# Antibody Fv design against ribosome-binding factor A

The target is ribosome-binding factor A from Desulforamulus reducens, a bacterial protein that helps the small ribosomal subunit mature.

Target sequence: MSHRPERVAEAIKKEVADLIRNDIKDPRIGFVTITGVEVTRDLSFAKIFISVMGSDAHRQETLSILQKSAGYMRSEIGRRIKLRHAPELIFKLDTSLDHGTRIAEILHEINSQEAKPTHE

The binder is an antibody Fv with a heavy chain (HC) and a light chain (LC), each numbered sequentially.

Starting design: VH: QVQLKESGPGLVAPSQSLSITCTVSGFSSTSPMDSWIRQPPGKGLEWLGVIESSGAAYYNSAFLSRLSISKDNSKSQVFLKMNSLQTDDTAIYYCVRSQKDYDIVWGAGTTVTVSS VL: DVLMTQTPLSLPVSLGDQASISCRSSQSLLDEFGDNLLEWYLQKPGQSPQLLIYKASNRFSGVPDRFSGSGSGTDFTLKINRVEAEDLGLYYCFQDVDVYLTFGGGTKLEIK

In silico complex, binder last:
Amino acid sequence: MSHRPERVAEAIKKEVADLIRNDIKDPRIGFVTITGVEVTRDLSFAKIFISVMGSDAHRQETLSILQKSAGYMRSEIGRRIKLRHAPELIFKLDTSLDHGTRIAEILHEINSQEAKPTHE
Amino acid sequence: QVQLKESGPGLVAPSQSLSITCTVSGFSSTSPMDSWIRQPPGKGLEWLGVIESSGAAYYNSAFLSRLSISKDNSKSQVFLKMNSLQTDDTAIYYCVRSQKDYDIVWGAGTTVTVSS
Amino acid sequence: DVLMTQTPLSLPVSLGDQASISCRSSQSLLDEFGDNLLEWYLQKPGQSPQLLIYKASNRFSGVPDRFSGSGSGTDFTLKINRVEAEDLGLYYCFQDVDVYLTFGGGTKLEIK
Repeated sequence: MSHRPERVAEAIKKEVADLIRNDIKDPRIGFVTITGVEVTRDLSFAKIFISVMGSDAHRQETLSILQKSAGYMRSEIGRRIKLRHAPELIFKLDTSLDHGTRIAEILHEINSQEAKPTHE
Repeated sequence: QVQLKESGPGLVAPSQSLSITCTVSGFSSTSPMDSWIRQPPGKGLEWLGVIESSGAAYYNSAFLSRLSISKDNSKSQVFLKMNSLQTDDTAIYYCVRSQKDYDIVWGAGTTVTVSS
Repeated sequence: DVLMTQTPLSLPVSLGDQASISCRSSQSLLDEFGDNLLEWYLQKPGQSPQLLIYKASNRFSGVPDRFSGSGSGTDFTLKINRVEAEDLGLYYCFQDVDVYLTFGGGTKLEIK
């Protein structure tokens, strides 16, 4: 059993990383790491997990920009990997890298609870 | 080394449901796939379905209406459920784990007899 | 679904003979990386199937070099150069290019 979807996922990871670094020319996109790609067995969808350095607002902005560029990246991936029907790209934030950051945020919230918390 | 063991009911009455549990032991790499395959007496291998590490399942179209595959990663178990059994569902049922680079492990199989 | 047609259904041989098993698929088994996603399995009596050949022509680890696979696209052949007693059993081709995995009908390799 060949694990073809996994091979396609590895190829997508490589090509999307290249497209983000070299083709998506938007200065609002900060430092982005692709932490994983999951492809459905019928190759209809690819989930692309990303980690973004910065605030939650910056992460959400980066996610939005990448998702808006998904159609362009889907077309490029289909050409580069020679897929007859390229999967639809769905970007997700990978929260596993945020575990230490979340603990720091909780500690900050505890220390500032006697002053009104105002972050939104 | 990965090992698989199927546990099933042995004997099932017609029109009833079949439930088989595959228990996986040993270390598995990331992203395993688990398949159910059966072999009727004196006949060839028949693929029933597959469940990916994500939980997505895909079924042989002939069984789509009466087959369900699920898993519990915390218990290292994969489940087969088949409804509306008939006598021609008598077979040895195998679970199979596939990992990268053709690392494929078959269970020993469990015999299910459907008898009126 | 990809239909896998395997011939012959029964293959009687003498020990030391060459054996040849054909597998045909209803669709091409080539993937995006140029590999034919075709496997050959041997099931000895009372045992689970074991992998012999992957990607149409690559022998799996521990498989003797008297086994060879060939073919591309829709037509594939398994050859056994000099059949030994341990080679007897049921042979299956298998495809993994489609979302729905399928086996060939099997070939019984047996002594004349």

The site comprises the target's N-terminal Met1, Ser2 and His3, the following helix with Arg4 and Arg7, and nearby loops bearing Arg41 and Leu83. Residues labelled HC or LC are the binder's, and all others are the target's. Every structure and binding effect here comes from calculation, not experiment. Each step is compared with the working design, the best so far.

## Step 1: HC E52D and LC L37H/D96W

Predicted binding is much weaker, and the model finds no reliable pose. LC Asp96 originally hydrogen-bonds to Ser2 and lies against Met1, LC Leu37 rests on Arg4, and HC Glu52 only grazes the target. A bulky tryptophan may crowd the N-terminus, though any of the edits could be responsible.

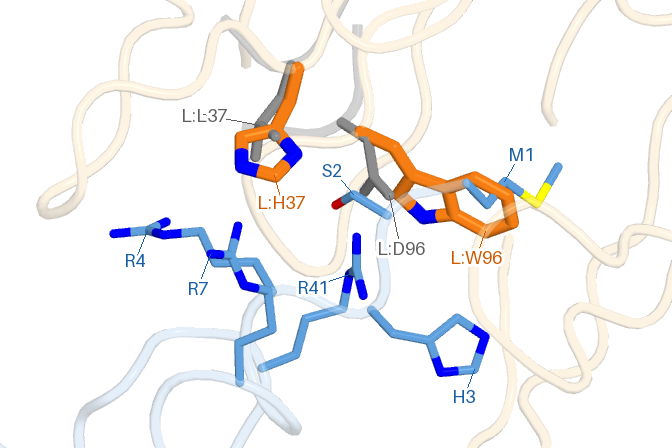
LC D96W and L37H near Met1, Ser2 and Arg4, with old side chains gray, new ones orange and target residues blue. In every panel, a dashed line is a polar contact in that particular model; only those that persist from model to model count as bonds in the text.

## Step 2: LC V97Y

Predicted binding is essentially unchanged. LC Tyr97 keeps valine's backbone hydrogen bond to Arg4, packs against that arginine and hydrogen-bonds to Arg84. The extra contacts bring no clear gain, so the edit is not kept.

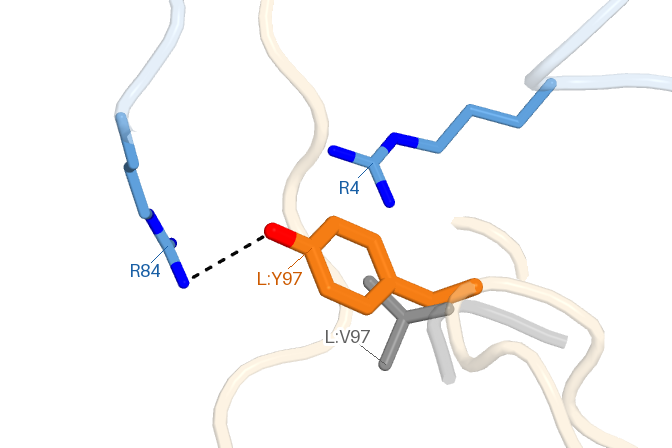
LC V97Y beside Arg4 and Arg84.

## Step 3: LC F33L

This variant is far less likely to bind, by the model, and has no dependable pose. LC Phe33 lies across Arg7, Val8 and Ala11 on the helix. Leucine is also hydrophobic, so the ring's size and flat shape probably matter.

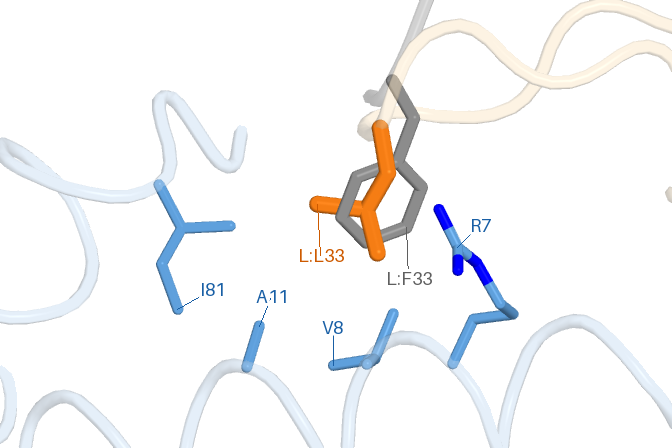
LC F33L beside Arg7, Val8 and Ala11.

## Step 4: LC E32D

The design is predicted to bind much worse, with no trustworthy placement. LC Glu32 forms a salt bridge with Arg4 and touches Leu83. Aspartate keeps the charge but is one carbon shorter, which suggests that reach is important.

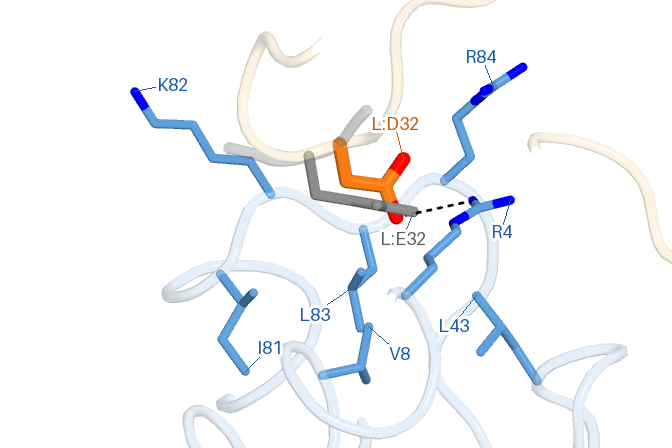
LC E32D near Arg4 and Leu83.

## Step 5: HC Y58D/Y102I

The model rates binding about the same. HC Asp58 still touches Arg41 but lacks tyrosine's hydrogen bond to its backbone, and LC Val99 loses its bond to Arg41 too. HC Ile102 gives up the packing on Met1 and Ser2, while HC Ser35 picks up Met1. Both tyrosines seem dispensable here, but the starting design remains the working design.

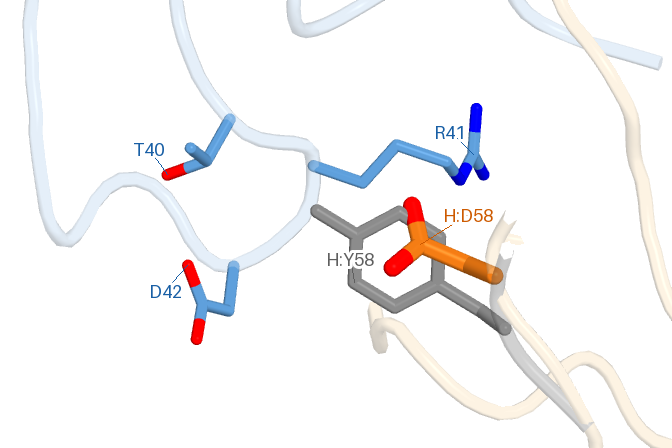
HC Y58D beside Arg41.

## Step 6: HC S31L and LC E32W/D98Q

Predicted binding falls sharply, and no convincing pose emerges. HC Ser31 and LC Asp98 only brush the target beforehand. Losing LC Glu32's salt bridge to Arg4 is the likeliest cause, in line with step 4, although it is not isolated.

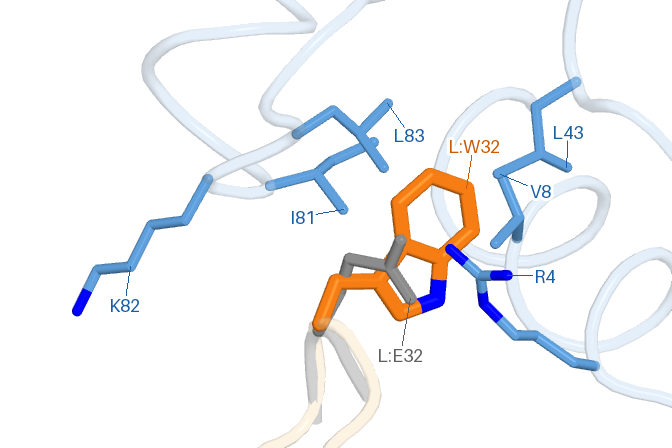
LC E32W near Arg4 and Leu83.

## Step 7: HC Y102G and LC E32Y/L37I

This combination is predicted to bind worse. LC Tyr32 leaves Arg4 and Leu83 for Ala11, Lys14, Glu15 and Ile81, hydrogen-bonding to Glu15. LC Ile37 touches Arg7 instead of Arg4, and HC Gly102 loses hold of Met1 and Ser2. The new contacts apparently fail to repay those lost.

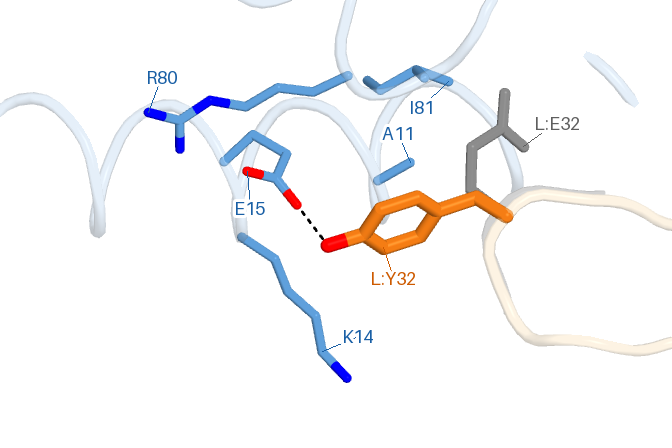
LC E32Y among Ala11, Lys14, Glu15 and Ile81.

## Step 8: HC S54N

Predicted binding is stronger, and this becomes the working design. HC Ser54 has no lasting target contact, and the longer asparagine just reaches Glu38. So faint a contact does not explain the gain.

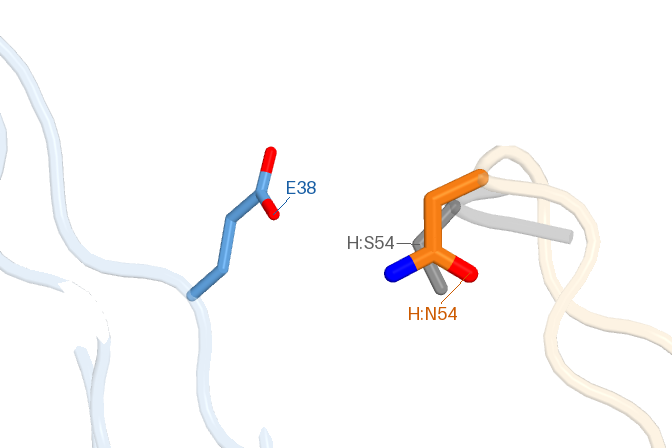
HC S54N near Glu38.

## Step 9: HC S53A and LC V97Y

The pair is more likely to bind, by the model, and is carried forward. HC position 53 makes no steady contact with either side chain. LC Tyr97 adds packing and hydrogen bonds with Arg4 and Arg84, and the LC Ser28 backbone also bonds to Arg84. A ring with a hydroxyl suits arginine's flat, polar end. However, V97Y alone was neutral in step 2, so the gain may depend on HC Ala53 or Asn54.

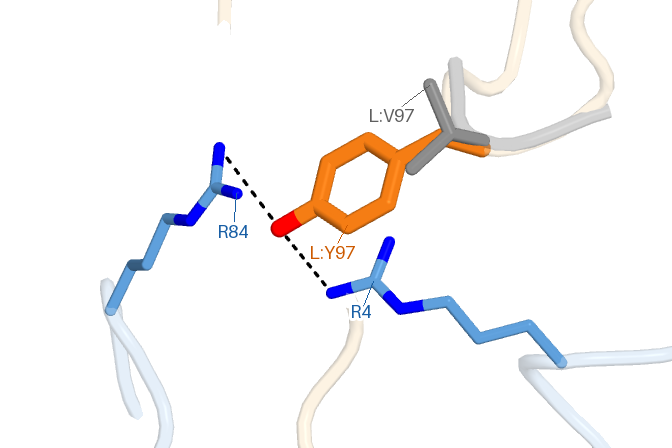
LC V97Y with Arg4 and Arg84.

## Step 10: HC M33N/Q99E and LC L101D

This variant is predicted to bind better and becomes the working design. LC Leu101 touched Met1, whereas aspartate forms a salt bridge with Arg41. That arginine also gains a salt bridge from LC Asp96, packing from HC Val50 and a backbone hydrogen bond from LC Val99, while the LC Ser28 bond to Arg84 disappears. HC Asn33 keeps His3 but releases Met1, and HC position 99 still only skims His3. Better charge pairing around Arg41 is a plausible reason, though the edits are not separated.

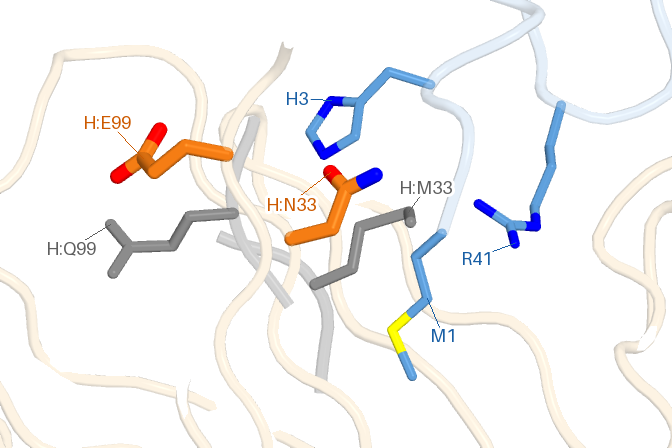
HC M33N/Q99E with Met1, His3 and Arg41.

## Step 11: HC Y58D and LC L37F

Predicted binding is much weaker. HC Asp58 trades a hydrogen bond to the Arg41 backbone for a salt bridge. LC Phe37 keeps leucine's contact with Arg4 but loses Ser2, and HC Tyr102 comes away from Met1 and Ser2. Since Y58D was tolerated in step 5, suspicion falls on the larger ring at LC 37, although the background differs.

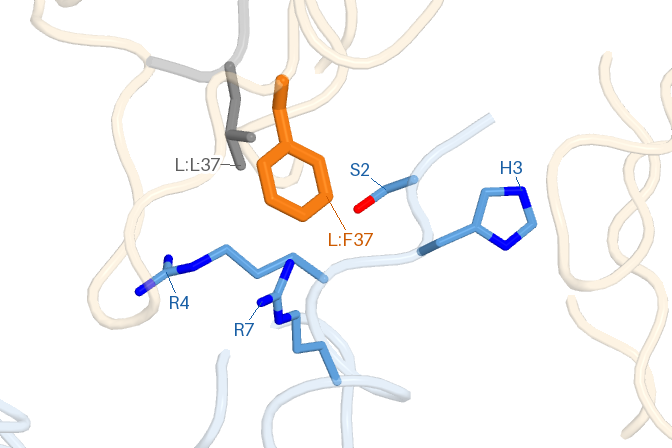
LC L37F near Ser2 and Arg4.

## Step 12: LC D31G/F33Y

The model finds this pair far less likely to bind and cannot place it reliably. Glycine removes LC Asp31's salt bridge to Arg7, and tyrosine adds a hydroxyl to the ring that covers Val8 and Ala11. Either change could disrupt the hold on the helix.

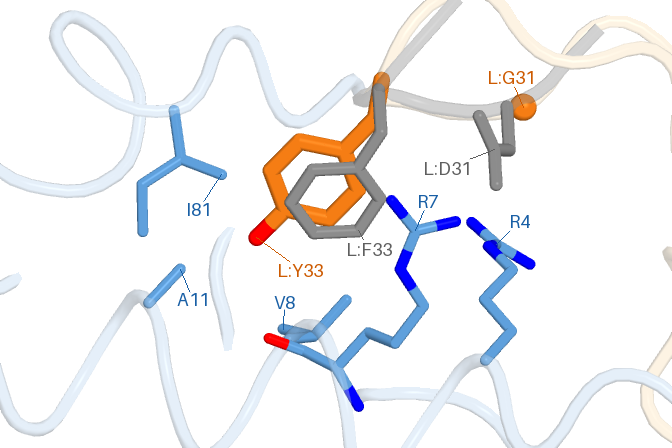
LC D31G/F33Y beside Arg7, Val8 and Ala11.

## Step 13: HC E52Q and LC L37H/Y97A

The design is predicted to bind far worse, and its pose shifts. HC Gln52 cannot keep the salt bridge that glutamate now makes with Arg41. LC His37 only grazes Ser2 and Arg4, and LC Ala97 loses its packing and hydrogen bonds with Arg4. HC Tyr102 and Ile104 also leave Met1. With several anchors loosened together, no single edit can be blamed.

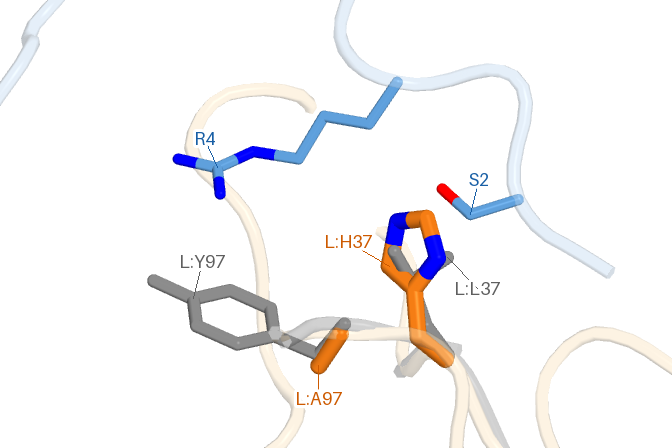
LC L37H/Y97A near Ser2 and Arg4.

## Step 14: HC Y58A and LC Y97R

Predicted binding holds roughly level, and neither edit is kept. HC Ala58 nearly loses touch with Arg41, as does LC Asp96 its salt bridge there. LC Arg97 places positive charge near Arg4 and Arg84, yet retains the packing and backbone hydrogen bond with Arg4. Its long side chain may partly stand in for the ring.

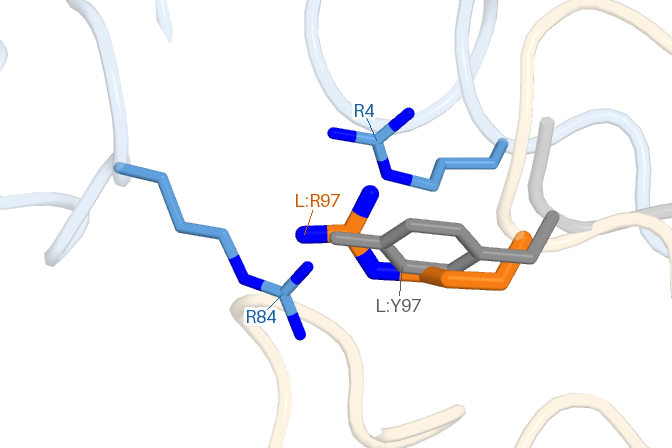
LC Y97R beside Arg4 and Arg84.

## Step 15: LC F33D/F94V

Predicted binding drops steeply, and the binder sits differently. LC Asp33 gains a salt bridge to Arg7 but gives up the ring's packing on the helix. LC Val94 no longer holds Met1, and neither do HC Val96 and Tyr102. An added charge pair seems a poor exchange for this hydrophobic packing.

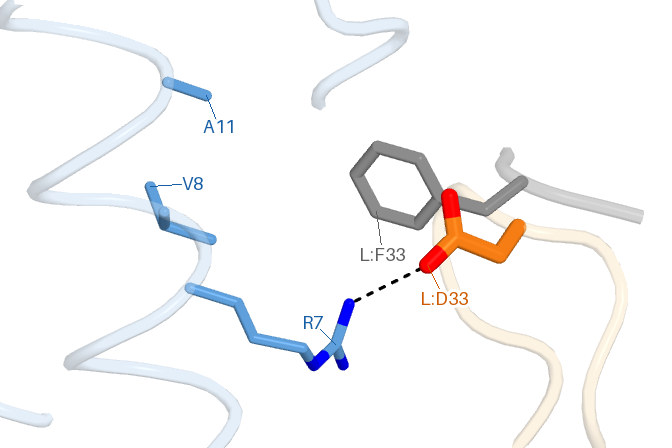
LC F33D with Arg7, Val8 and Ala11.

## Step 16: HC I104D and LC Y97A/D101L

This variant is less likely to bind, by the model. HC Asp104 still touches Met1 and adds a hydrogen bond to its backbone. LC Ala97 keeps only its backbone bond to Arg4, and LC Leu101 loses the salt bridge to Arg41. The result fits a benefit from engaging both arginines, though an acid beside methionine's nonpolar side chain may also cost something.

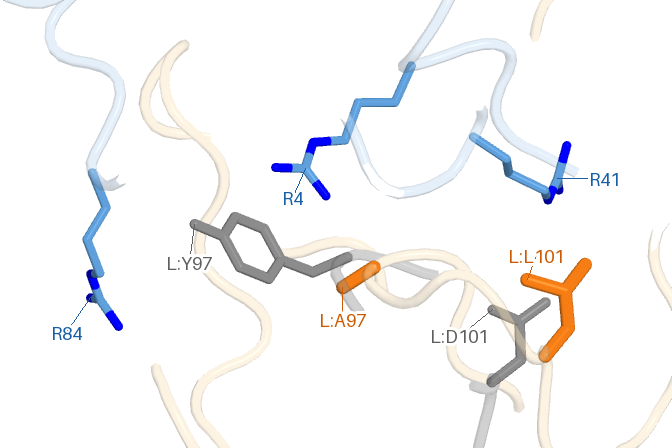
LC Y97A/D101L near Arg4, Arg41 and Arg84.

## Final design

The best design comes from step 10 and carries HC M33N/S53A/S54N/Q99E and LC V97Y/L101D. It is predicted to bind far better than the start, with a confidently modelled interface.

Final sequence: VH: QVQLKESGPGLVAPSQSLSITCTVSGFSSTSPNDSWIRQPPGKGLEWLGVIEANGAAYYNSAFLSRLSISKDNSKSQVFLKMNSLQTDDTAIYYCVRSEKDYDIVWGAGTTVTVSS VL: DVLMTQTPLSLPVSLGDQASISCRSSQSLLDEFGDNLLEWYLQKPGQSPQLLIYKASNRFSGVPDRFSGSGSGTDFTLKINRVEAEDLGLYYCFQDYDVYDTFGGGTKLEIK

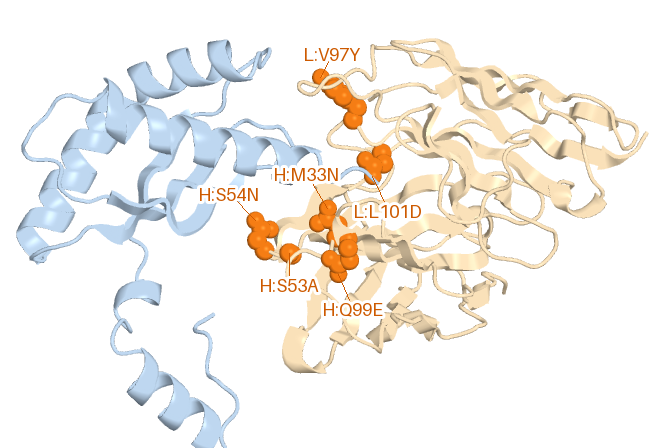
The final complex, with the target pale blue, the binder pale orange and side chains that differ from the start as orange spheres.

## What the target wants

The predictions favor acids facing the target's arginines: LC Glu32 at Arg4, LC Asp31 and Asp35 at Arg7, and HC Glu52 with LC Asp96 and Asp101 at Arg41. They also favor LC Phe33 on the helix and a largely hydrophobic pocket for Met1, formed by LC Phe94 and HC Val96, Tyr102 and Ile104. LC Asp96 and HC Ser98 supply hydrogen bonds to Ser2 and His3.

HC Asn54 helps in the model for unclear reasons. HC 58 appears tolerant, and LC 97 accepts valine, tyrosine or arginine, while both variants with alanine there fare worse.

The clearest things to avoid are shortening LC Glu32 and replacing the LC Phe33 ring with leucine, since each alone sharply weakens predicted binding. LC Leu37 is also best retained, as every variant replacing it fares worse, though always alongside other edits.